Designing a minibinder for an F-box domain-containing protein

The target, an F-box domain-containing protein from Hypocreomycetidae, or possibly one domain of it: MAAAVQQQQQQQQQQQQQQQQQQQEPHKTGFLDLPVEIRLEIYDQLLITAPYTRCGRPCPEQKVHASLLRTNHQIHDEAVDLLYGHNTFLSHPTLLTSFPRLRNWYGPVKESSIIPSIRRFHTQVRLDVDLPYDADTVTKAYSGLDELTIDVVQSMFLGVGYRNLRMFEGVRGVKKVTITGSTTGFEDYVEWLKVVMMTTPGDEVPEFVPQQQAGWIQRLATVHY

The starting binder, a helical protein of 87 residues: MTLREKVIEDLEYLKEEGVEISEEQVEAALDYVDKDIELLEKLKEKYGASYYVPAFIVVDYIVYGEEYENFEDYAEELFKEYKEHLR

The predicted pose of the binder on its target:
């Protein structure tokens, strides 16, 4: 009985000494032994990609290696804001900032606690369909962002006006707004809307006076030859 | 729009955006709608969501292959996260 207990204690001491020797091994260089500045440069290369632009599939872009965040707690804490704060995420086409994606071929962000860390959104707005959300929902989703990119799409009808963009007229406090795509014929409205969305909440914004829908036909009829 | 129609619409959107979606995945998504419609309606009412949320849940479960063992637990978790986000 005494010999068995002593042997077990010796085995535990040997295991502890082996662990201490492994932890004290000199010149073993791991990733976490690098200076934090070097680790951050590596994270930039792995986690940050160019803002989304519509291009045919496949789109040539750097792969985002988000699995890095699951390897180690320290790496997660150091790198997570690069993924969520510096990339532009795609809003969901009907749920807006619920379940956003970095790209459509990645899984969505499902944890609600992460959504406030996402500072940059890209949203597609179709002009030729009824939108599946209202202005109050849009205002809550997009106000206060660092960046909002609106990609305006028209697929069926020429001369569709800016009616669907009016959903965004309540958005405020966005630091940078970009509106691209099918905006021919209402560029004045687009520039006005950008100013409105970048205005601090509570500040006055000018009214926009809409042009009549029949104006393009009337302009054609009055074209000077 | 019905839930089934919305699931089809969401799958077509993902295809247009370059996500590969097999015929088996489309069939599986529609089978989940048909089999779990009562569960999804109960959860939708419990959490005060539009039918867009259950459509998202079905599509996401099938296309992105989550590590959940059963759909019922997955659906409840996502409805909770949706509600928490809107608070």
């Amino acid at each position: 009985m005494a010999a068995a207990v002593q042997q077990q204690q010796q085995q535990q001491q040997q295991q502890q000494q082996q662990q201490q020797q492994q932890q004290q091994e000199p010149h073993k260089t791991g990733f976490l032994d690098l200076p934090v500045e070097i680790r951050l440069e590596i994270y930039d290369q792995l986690l940050i990609t160019a803002p989304y632009t519509r291009c045919g599939r496949p789109c040539p872009e750097q792969k985002v290696h988000a699995s890095l965040l699951r390897t180690n707690h320290q790496i997660h804490d150091e790198a997570v804001d690069l993924l969520y704060g510096h990339n532009t995420f795609l809003s969901h086409p009907t749920l807006l900032t619920s379940f956003p994606r970095l790209r459509n071929w990645y899984g969505p962000v499902k944890e609600s606690s992460i959504i406030p860390s996402i500072r940059r959104f890209h949203t597609q707005v179709r002009l030729d369909v009824d939108l599946p959300y209202d202005a109050d929902t849009v205002t809550k989703a997009y106000s206060g962002l660092d960046e909002l990119t609106i990609d305006v799409v028209q697929s069926m009808f020429l001369g569709v006006g800016y009616r669907n963009l009016r959903m965004f007229e309540g958005v405020r406090g966005v630091k940078k707004v970009t509106i691209t795509g099918s905006t021919t014929g209402f560029e004045d409205y687009v520039e006005w809307l950008k100013v409105v969305m970048m205005t601090t909440p509570g500040d006055e914004v000018p009214e926009f006076v809409p042009q009549q829908q029949a104006g393009w036909i009337q302009r054609l009829a009055t074209v000077h030859y | 729009m019905t839930l089934r129609e919305k699931v089809i619409e969401d799958l077509e959107y993902l295809k247009e955006e370059g996500v590969e979606i097999s015929e088996e995945q489309v069939e599986a998504a529609l089978d989940y709608v048909d089999k779990d419609i009562e569960l999804l309606e109960k959860l939708k009412e419990k959490y005060g969501a539009s039918y867009y949320v259950p459509a998202f849940i079905v599509v996401d479960y099938i296309v992105y292959g989550e590590e959940y063992e059963n759909f019922e637990d997955y659906a409840e978790e996502l409805f909770k996260e949706y509600k928490e986000h809107l608070r």

The site on the target is mostly loops. It runs from L90 to I115, with Y52, R54, G56 and Q124 alongside, and mixes nonpolar side chains such as L95 and F99 with polar and charged ones such as R101, N104 and K110. The binder faces it with helices 1, 3 and 4. Both chains start with a tyrosine at position 52.

Structures and outcomes alike are computed, not measured, so a change in binding means a change in how a prediction rates the variant's interface. Each trial edits the binder and is compared with the reference, the best design so far, which at first is the starting binder.

1. What does Y82L do in helix 4? The variant ranks far worse. In the reference, the binder's Y82 rests against the target's S98 and F99, while the leucine variant has no reliable placement on the target. Leucine is hydrophobic but shorter, and it lacks a flat ring, so the likely lesson is that this patch needs the reach or aromatic surface of tyrosine.

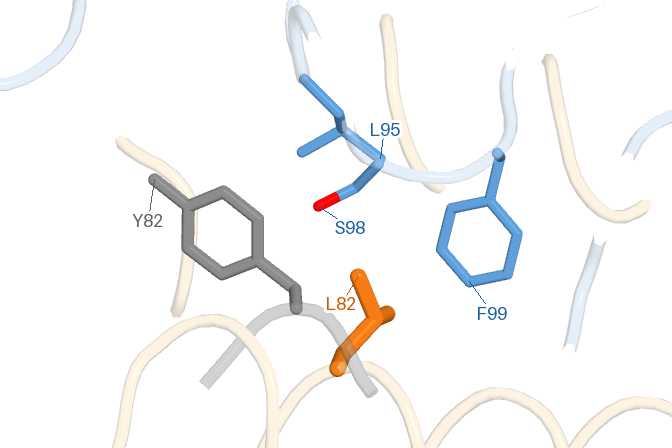
The binder's Y82L edit is shown near the target's L95, S98 and F99, with the old side chain gray, the new one orange and target residues blue. Throughout, dashed lines are the polar contacts of just the one model drawn; the discussion ignores those that don't recur across predictions.

2. How does Y13W+Y74F fare? It comes out far behind in the prediction. The binder's Y13, in helix 1, lies against the target's P93, and its Y74, in helix 4, hydrogen-bonds to the target's K110. After the edits, the model cannot settle on a bound arrangement. Tryptophan may be too bulky, and phenylalanine lacks the hydroxyl that bonds to the lysine, but the trial cannot tell these explanations apart.

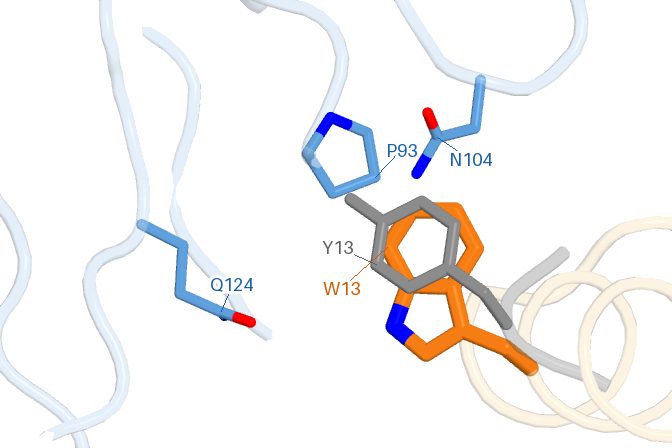
Y13W is shown with the target's P93, N104 and Q124.

3. What happens with L78E in helix 4? The predicted effect is strongly negative. The binder's L78 makes a nonpolar contact with the target's F99, and with glutamate there the docking becomes uncertain. A carboxylate pressed against a phenyl ring would give up water and gain little in return, which probably explains the loss, even with the target's K110 nearby.

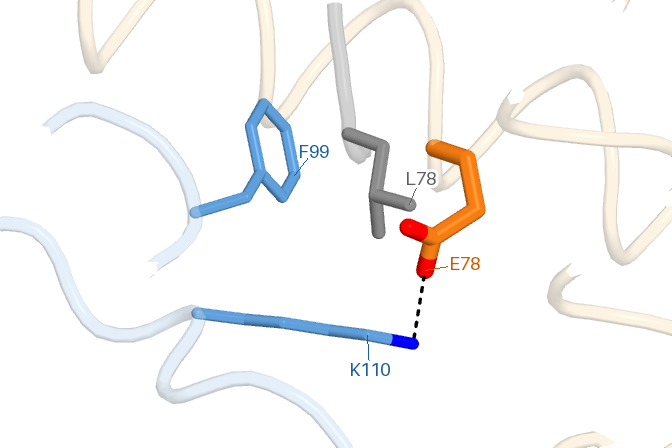
L78E is shown beside the target's F99 and K110.

4. Where does Y13K+Y64S rank? Far worse than the reference. The binder's Y64, in helix 3, lies against the target's R101, Y106 and G107, and hydrogen-bonds to R101 and the backbone of N104. Serine keeps a hydroxyl but is too short to span that surface, while lysine at 13 removes the ring that meets the target's P93. No dependable complex emerges, and either edit could be responsible.

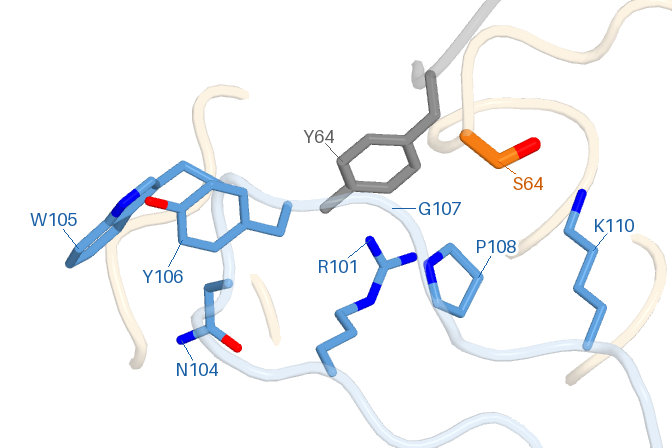
Y64S is shown with target residues including R101, N104, W105, Y106 and G107.

5. What follows from D60M in helix 3? The design falls far behind in the prediction. The binder's D60 touches the target's P108 and forms a salt bridge with K110, whereas the methionine variant finds no convincing position. Methionine could in principle lie against a proline, but it cannot balance a lysine's charge, so the missing salt bridge is a plausible cause.

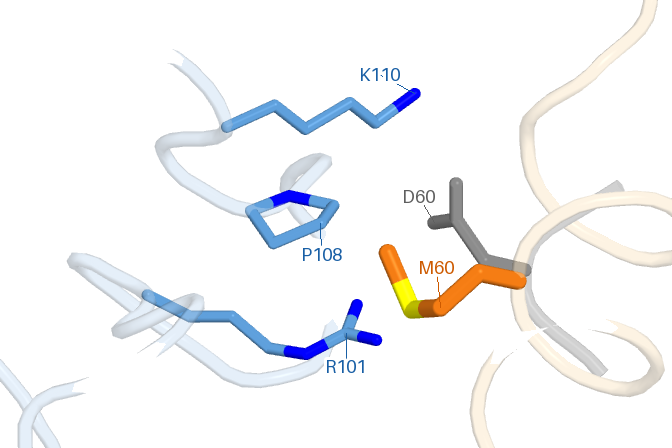
D60M, laid onto the earlier design's pose, is shown with the target's R101, P108 and K110.

6. How does the prediction respond to E17K in helix 1? The effect is heavily negative. The binder's E17 hydrogen-bonds to the target's Y52 and N104 and also sits against N104. With lysine, the binder's placement is in doubt. The edit turns a hydrogen-bond acceptor into a positively charged donor, which probably suits these partners poorly, especially with the target's R54 close by.

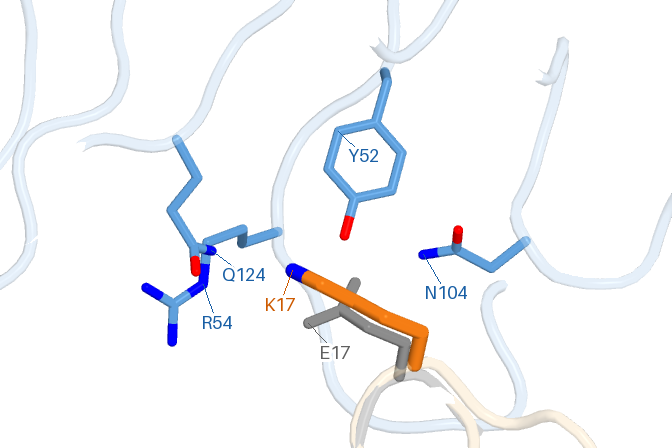
E17K, superimposed on the earlier design's pose, is shown with the target's Y52, R54, N104 and Q124.

7. What comes of D10Y+S22T+K42E+R87K? This variant comes out ahead in the prediction and becomes the reference, carrying all four edits forward. The binder's D10, in helix 1, has no lasting contact with the target, but Y10 lies against the target's H92 and P93 and hydrogen-bonds to R101. Tyrosine suits such a spot, offering a ring to the two cyclic side chains and a hydroxyl to the arginine. Loop positions 22 and 87 and position 42 in helix 2 make no regular contact before or after. Elsewhere, the binder's L78 gains a contact with the target's K110, and its F56 loses one with L95. D10Y is the likeliest source of the gain, though it is not tested alone.

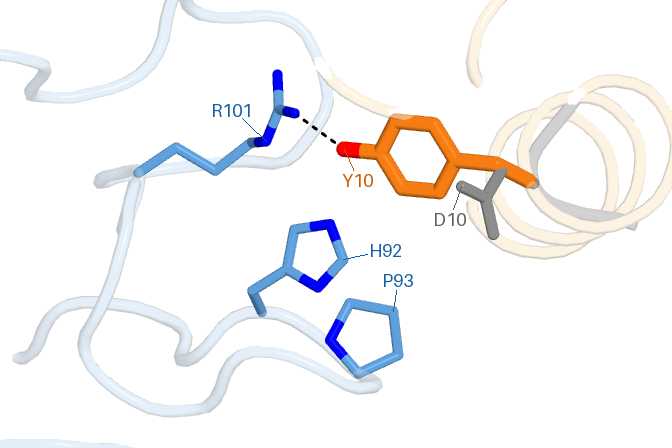
D10Y is shown with the target's H92, P93 and R101.

8. What does Y13F do in helix 1? It ranks about the same, so the reference keeps Y13. Phenylalanine rests on the target's P93 just as tyrosine does. In this design the hydroxyl therefore seems dispensable, and the ring is enough to keep the contact.

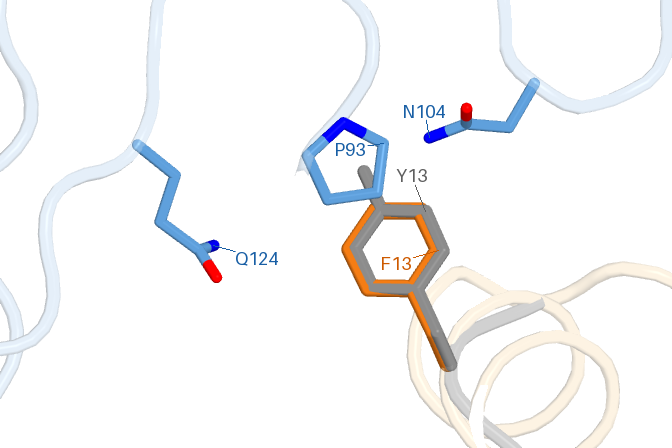
Y13F is shown with the target's P93, N104 and Q124.

9. How does Y52P+D60E fare in helix 3? It ranks far worse. The binder's Y52 covers the target's T94, L95 and P132, and its D60 pairs with the target's K110; the variant yields no trustworthy complex. Proline removes the ring and may distort the helical backbone. Glutamate keeps the charge, but its extra length could misplace the salt bridge. Since the edits come together, this does not show that glutamate alone is harmful.

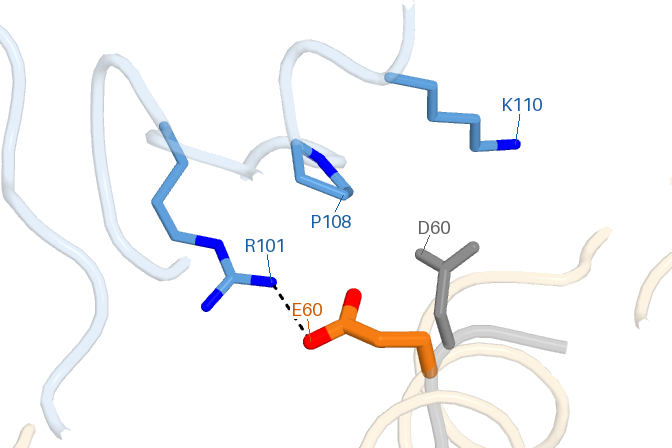
D60E is shown with the target's R101, P108 and K110.

10. What is the result of E17R in helix 1? The predicted effect is negative. The binder's R17 still lies against the target's N104 and reaches a new hydrogen-bond partner in Q124, but the glutamate's bonds to the target's Y52 and N104 are gone. The new bond apparently does not make up for them. Together with E17K, this suggests that the position favors an acceptor over a long, positive side chain.

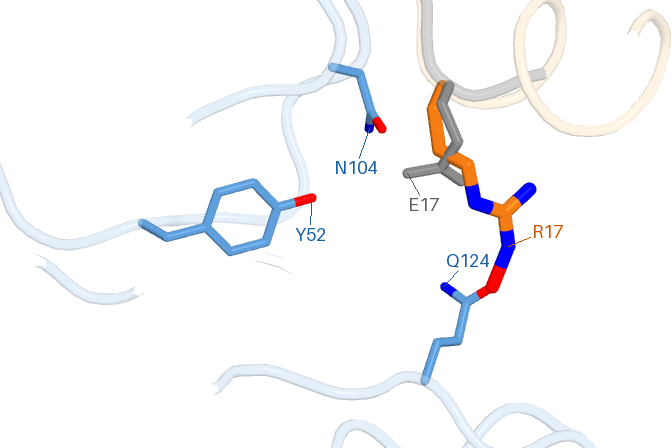
E17R is shown with the target's Y52, N104 and Q124.

11. Where does Y10G+V53H leave the design? Far behind in the prediction. Glycine removes the side chain that meets the target's H92, P93 and R101, and it may also loosen helix 1. In helix 3, histidine puts a larger, more polar group where the binder's V53 touches the target's L95. The variant has no well-defined bound position, and the loss cannot be assigned to one edit.

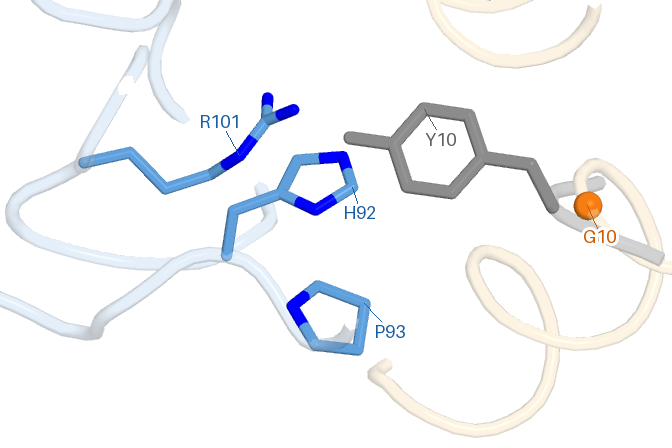
Y10G, laid onto the earlier design's pose, is shown with the target's H92, P93 and R101.

12. What happens with Y68E, in a binder loop? It ranks better, and the reference now includes E68. Neither tyrosine nor glutamate here makes a persistent contact with the target, and the one change noted at the interface is that the binder's Y64 loses its hydrogen bond to the target's R101. The contacts do not explain the gain. An effect on the loop's shape or the binder's overall charge is possible, but speculative.

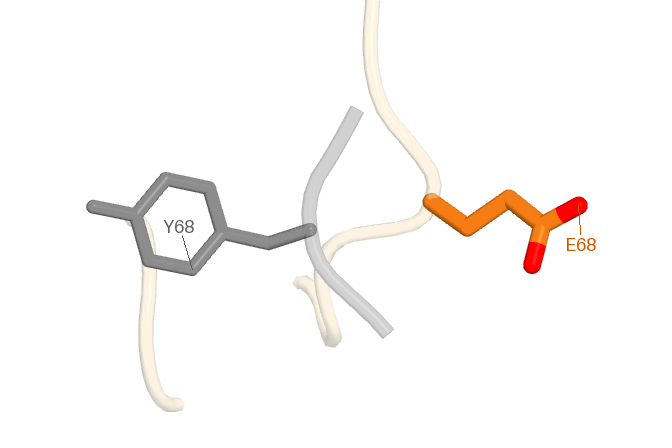
Y68E is shown with no target residue close enough to be drawn.

13. How does V19I+F56E+E68F+H85F compare? The predicted effect is sharply negative. In the reference, the binder's loop residue V19 touches the target's N104, and F56 in helix 3 lies against the target's H92, F99 and P108. The binder's H85, in helix 4, meets the target's T97, S98 and I115 and hydrogen-bonds to T97, while E68 makes no stable contact. The edited binder cannot be placed with any certainty. A charge on the largely nonpolar patch under F56 is a natural suspect, but the variant also removes histidine's hydrogen-bonding ability, enlarges position 19 and gives up the helpful E68.

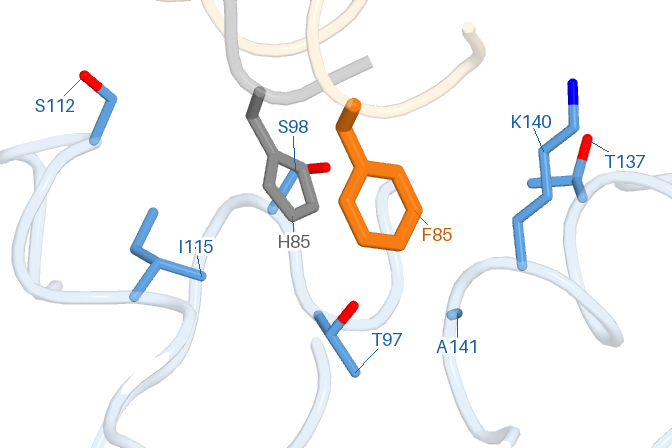
H85F is shown with target residues including T97, S98, S112 and I115.

14. What does H85T do in helix 4? It comes out behind in the prediction. Threonine hydrogen-bonds to the target's S98 and touches S112, but gives up histidine's bond to T97 and its packing against T97, S98 and I115. Elsewhere, the binder's Y64 regains its bond to the target's R101 but leaves W105, the binder's E17 loses its bond to the target's Y52, and its E84 parts from the target's S112. Threonine seems too small to cover the surface that the histidine ring does.

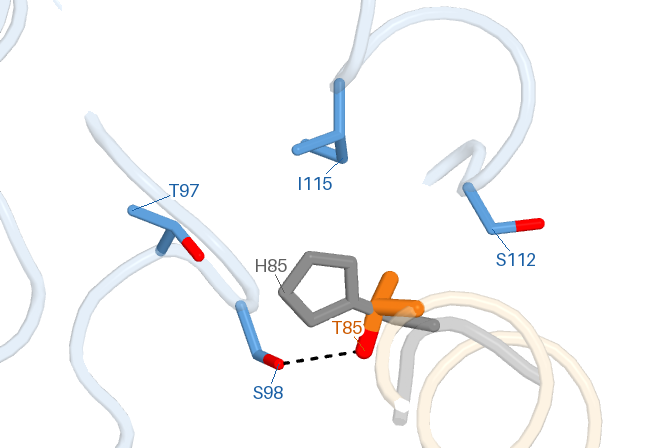
H85T is shown with the target's T97, S98, S112 and I115.

15. What comes of E17D+Y52D? The predicted effect is positive, and both edits pass into the reference. In helix 1, the binder's D17 keeps the hydrogen bonds to the target's Y52 and N104, and now packs against both. In helix 3, the binder's D52 no longer reaches the target's P132, but stays against T94 and L95 and adds a hydrogen bond to T94. The binder's Y13 also gains packing and a hydrogen bond with the target's N104, while its F56 loses touch with H92. The shorter acid at 17 may let helix 1 sit closer, and the acid at 52 suits a threonine hydroxyl, but neither edit can claim the gain alone.

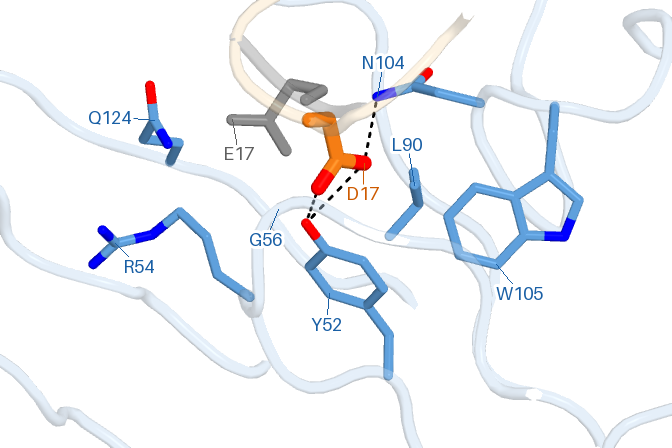
E17D is shown with target residues including Y52, R54, N104 and Q124.

The best design overall is the one from trial 15, which differs from the start by D10Y+E17D+S22T+K42E+Y52D+Y68E+R87K. It ranks far better than the starting binder, and its interface is predicted with confidence.

Its sequence is: MTLREKVIEYLEYLKEDGVEITEEQVEAALDYVDKDIELLEELKEKYGASYDVPAFIVVDYIVYGEEEENFEDYAEELFKEYKEHLK

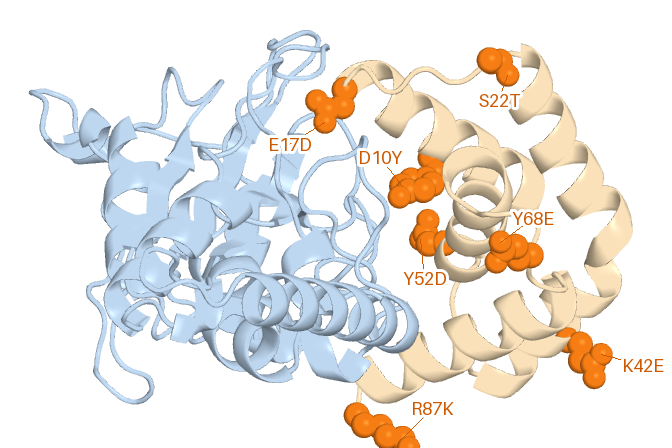
The whole final complex is shown with the target pale blue, the binder pale orange and the side chains that differ from the start as orange spheres.

What does this target want from a binder? The predictions favor nonpolar cover for the target's F99, with acidic and hydrogen-bonding groups around it. The firmest evidence comes from single edits. Binder position 82 favors tyrosine over leucine, and 78 favors leucine over an acid, both at the target's F99. Position 60 favors aspartate, paired with the target's K110. Position 17 favors an acid facing the target's Y52 and N104, and 85 favors histidine over threonine against the target's T97, S98 and I115. At 13, tyrosine and phenylalanine both serve against the target's P93, although the best design also uses the hydroxyl to bond with N104.

Support for the other contacts comes from combined edits and is less certain. On the binder, it points to tyrosine at 10 for the target's H92, P93 and R101, aspartate at 52 for T94, valine at 53 for L95, phenylalanine at 56 for F99 and P108, tyrosine at 64 for R101 and N104 to Y106, and tyrosine at 74 for K110. Glutamate at 68 is favored without any direct contact. The predictions argue against a positive charge at 17, a charge on the target's F99, loss of the acid at 60, and smaller side chains at 82 and 85.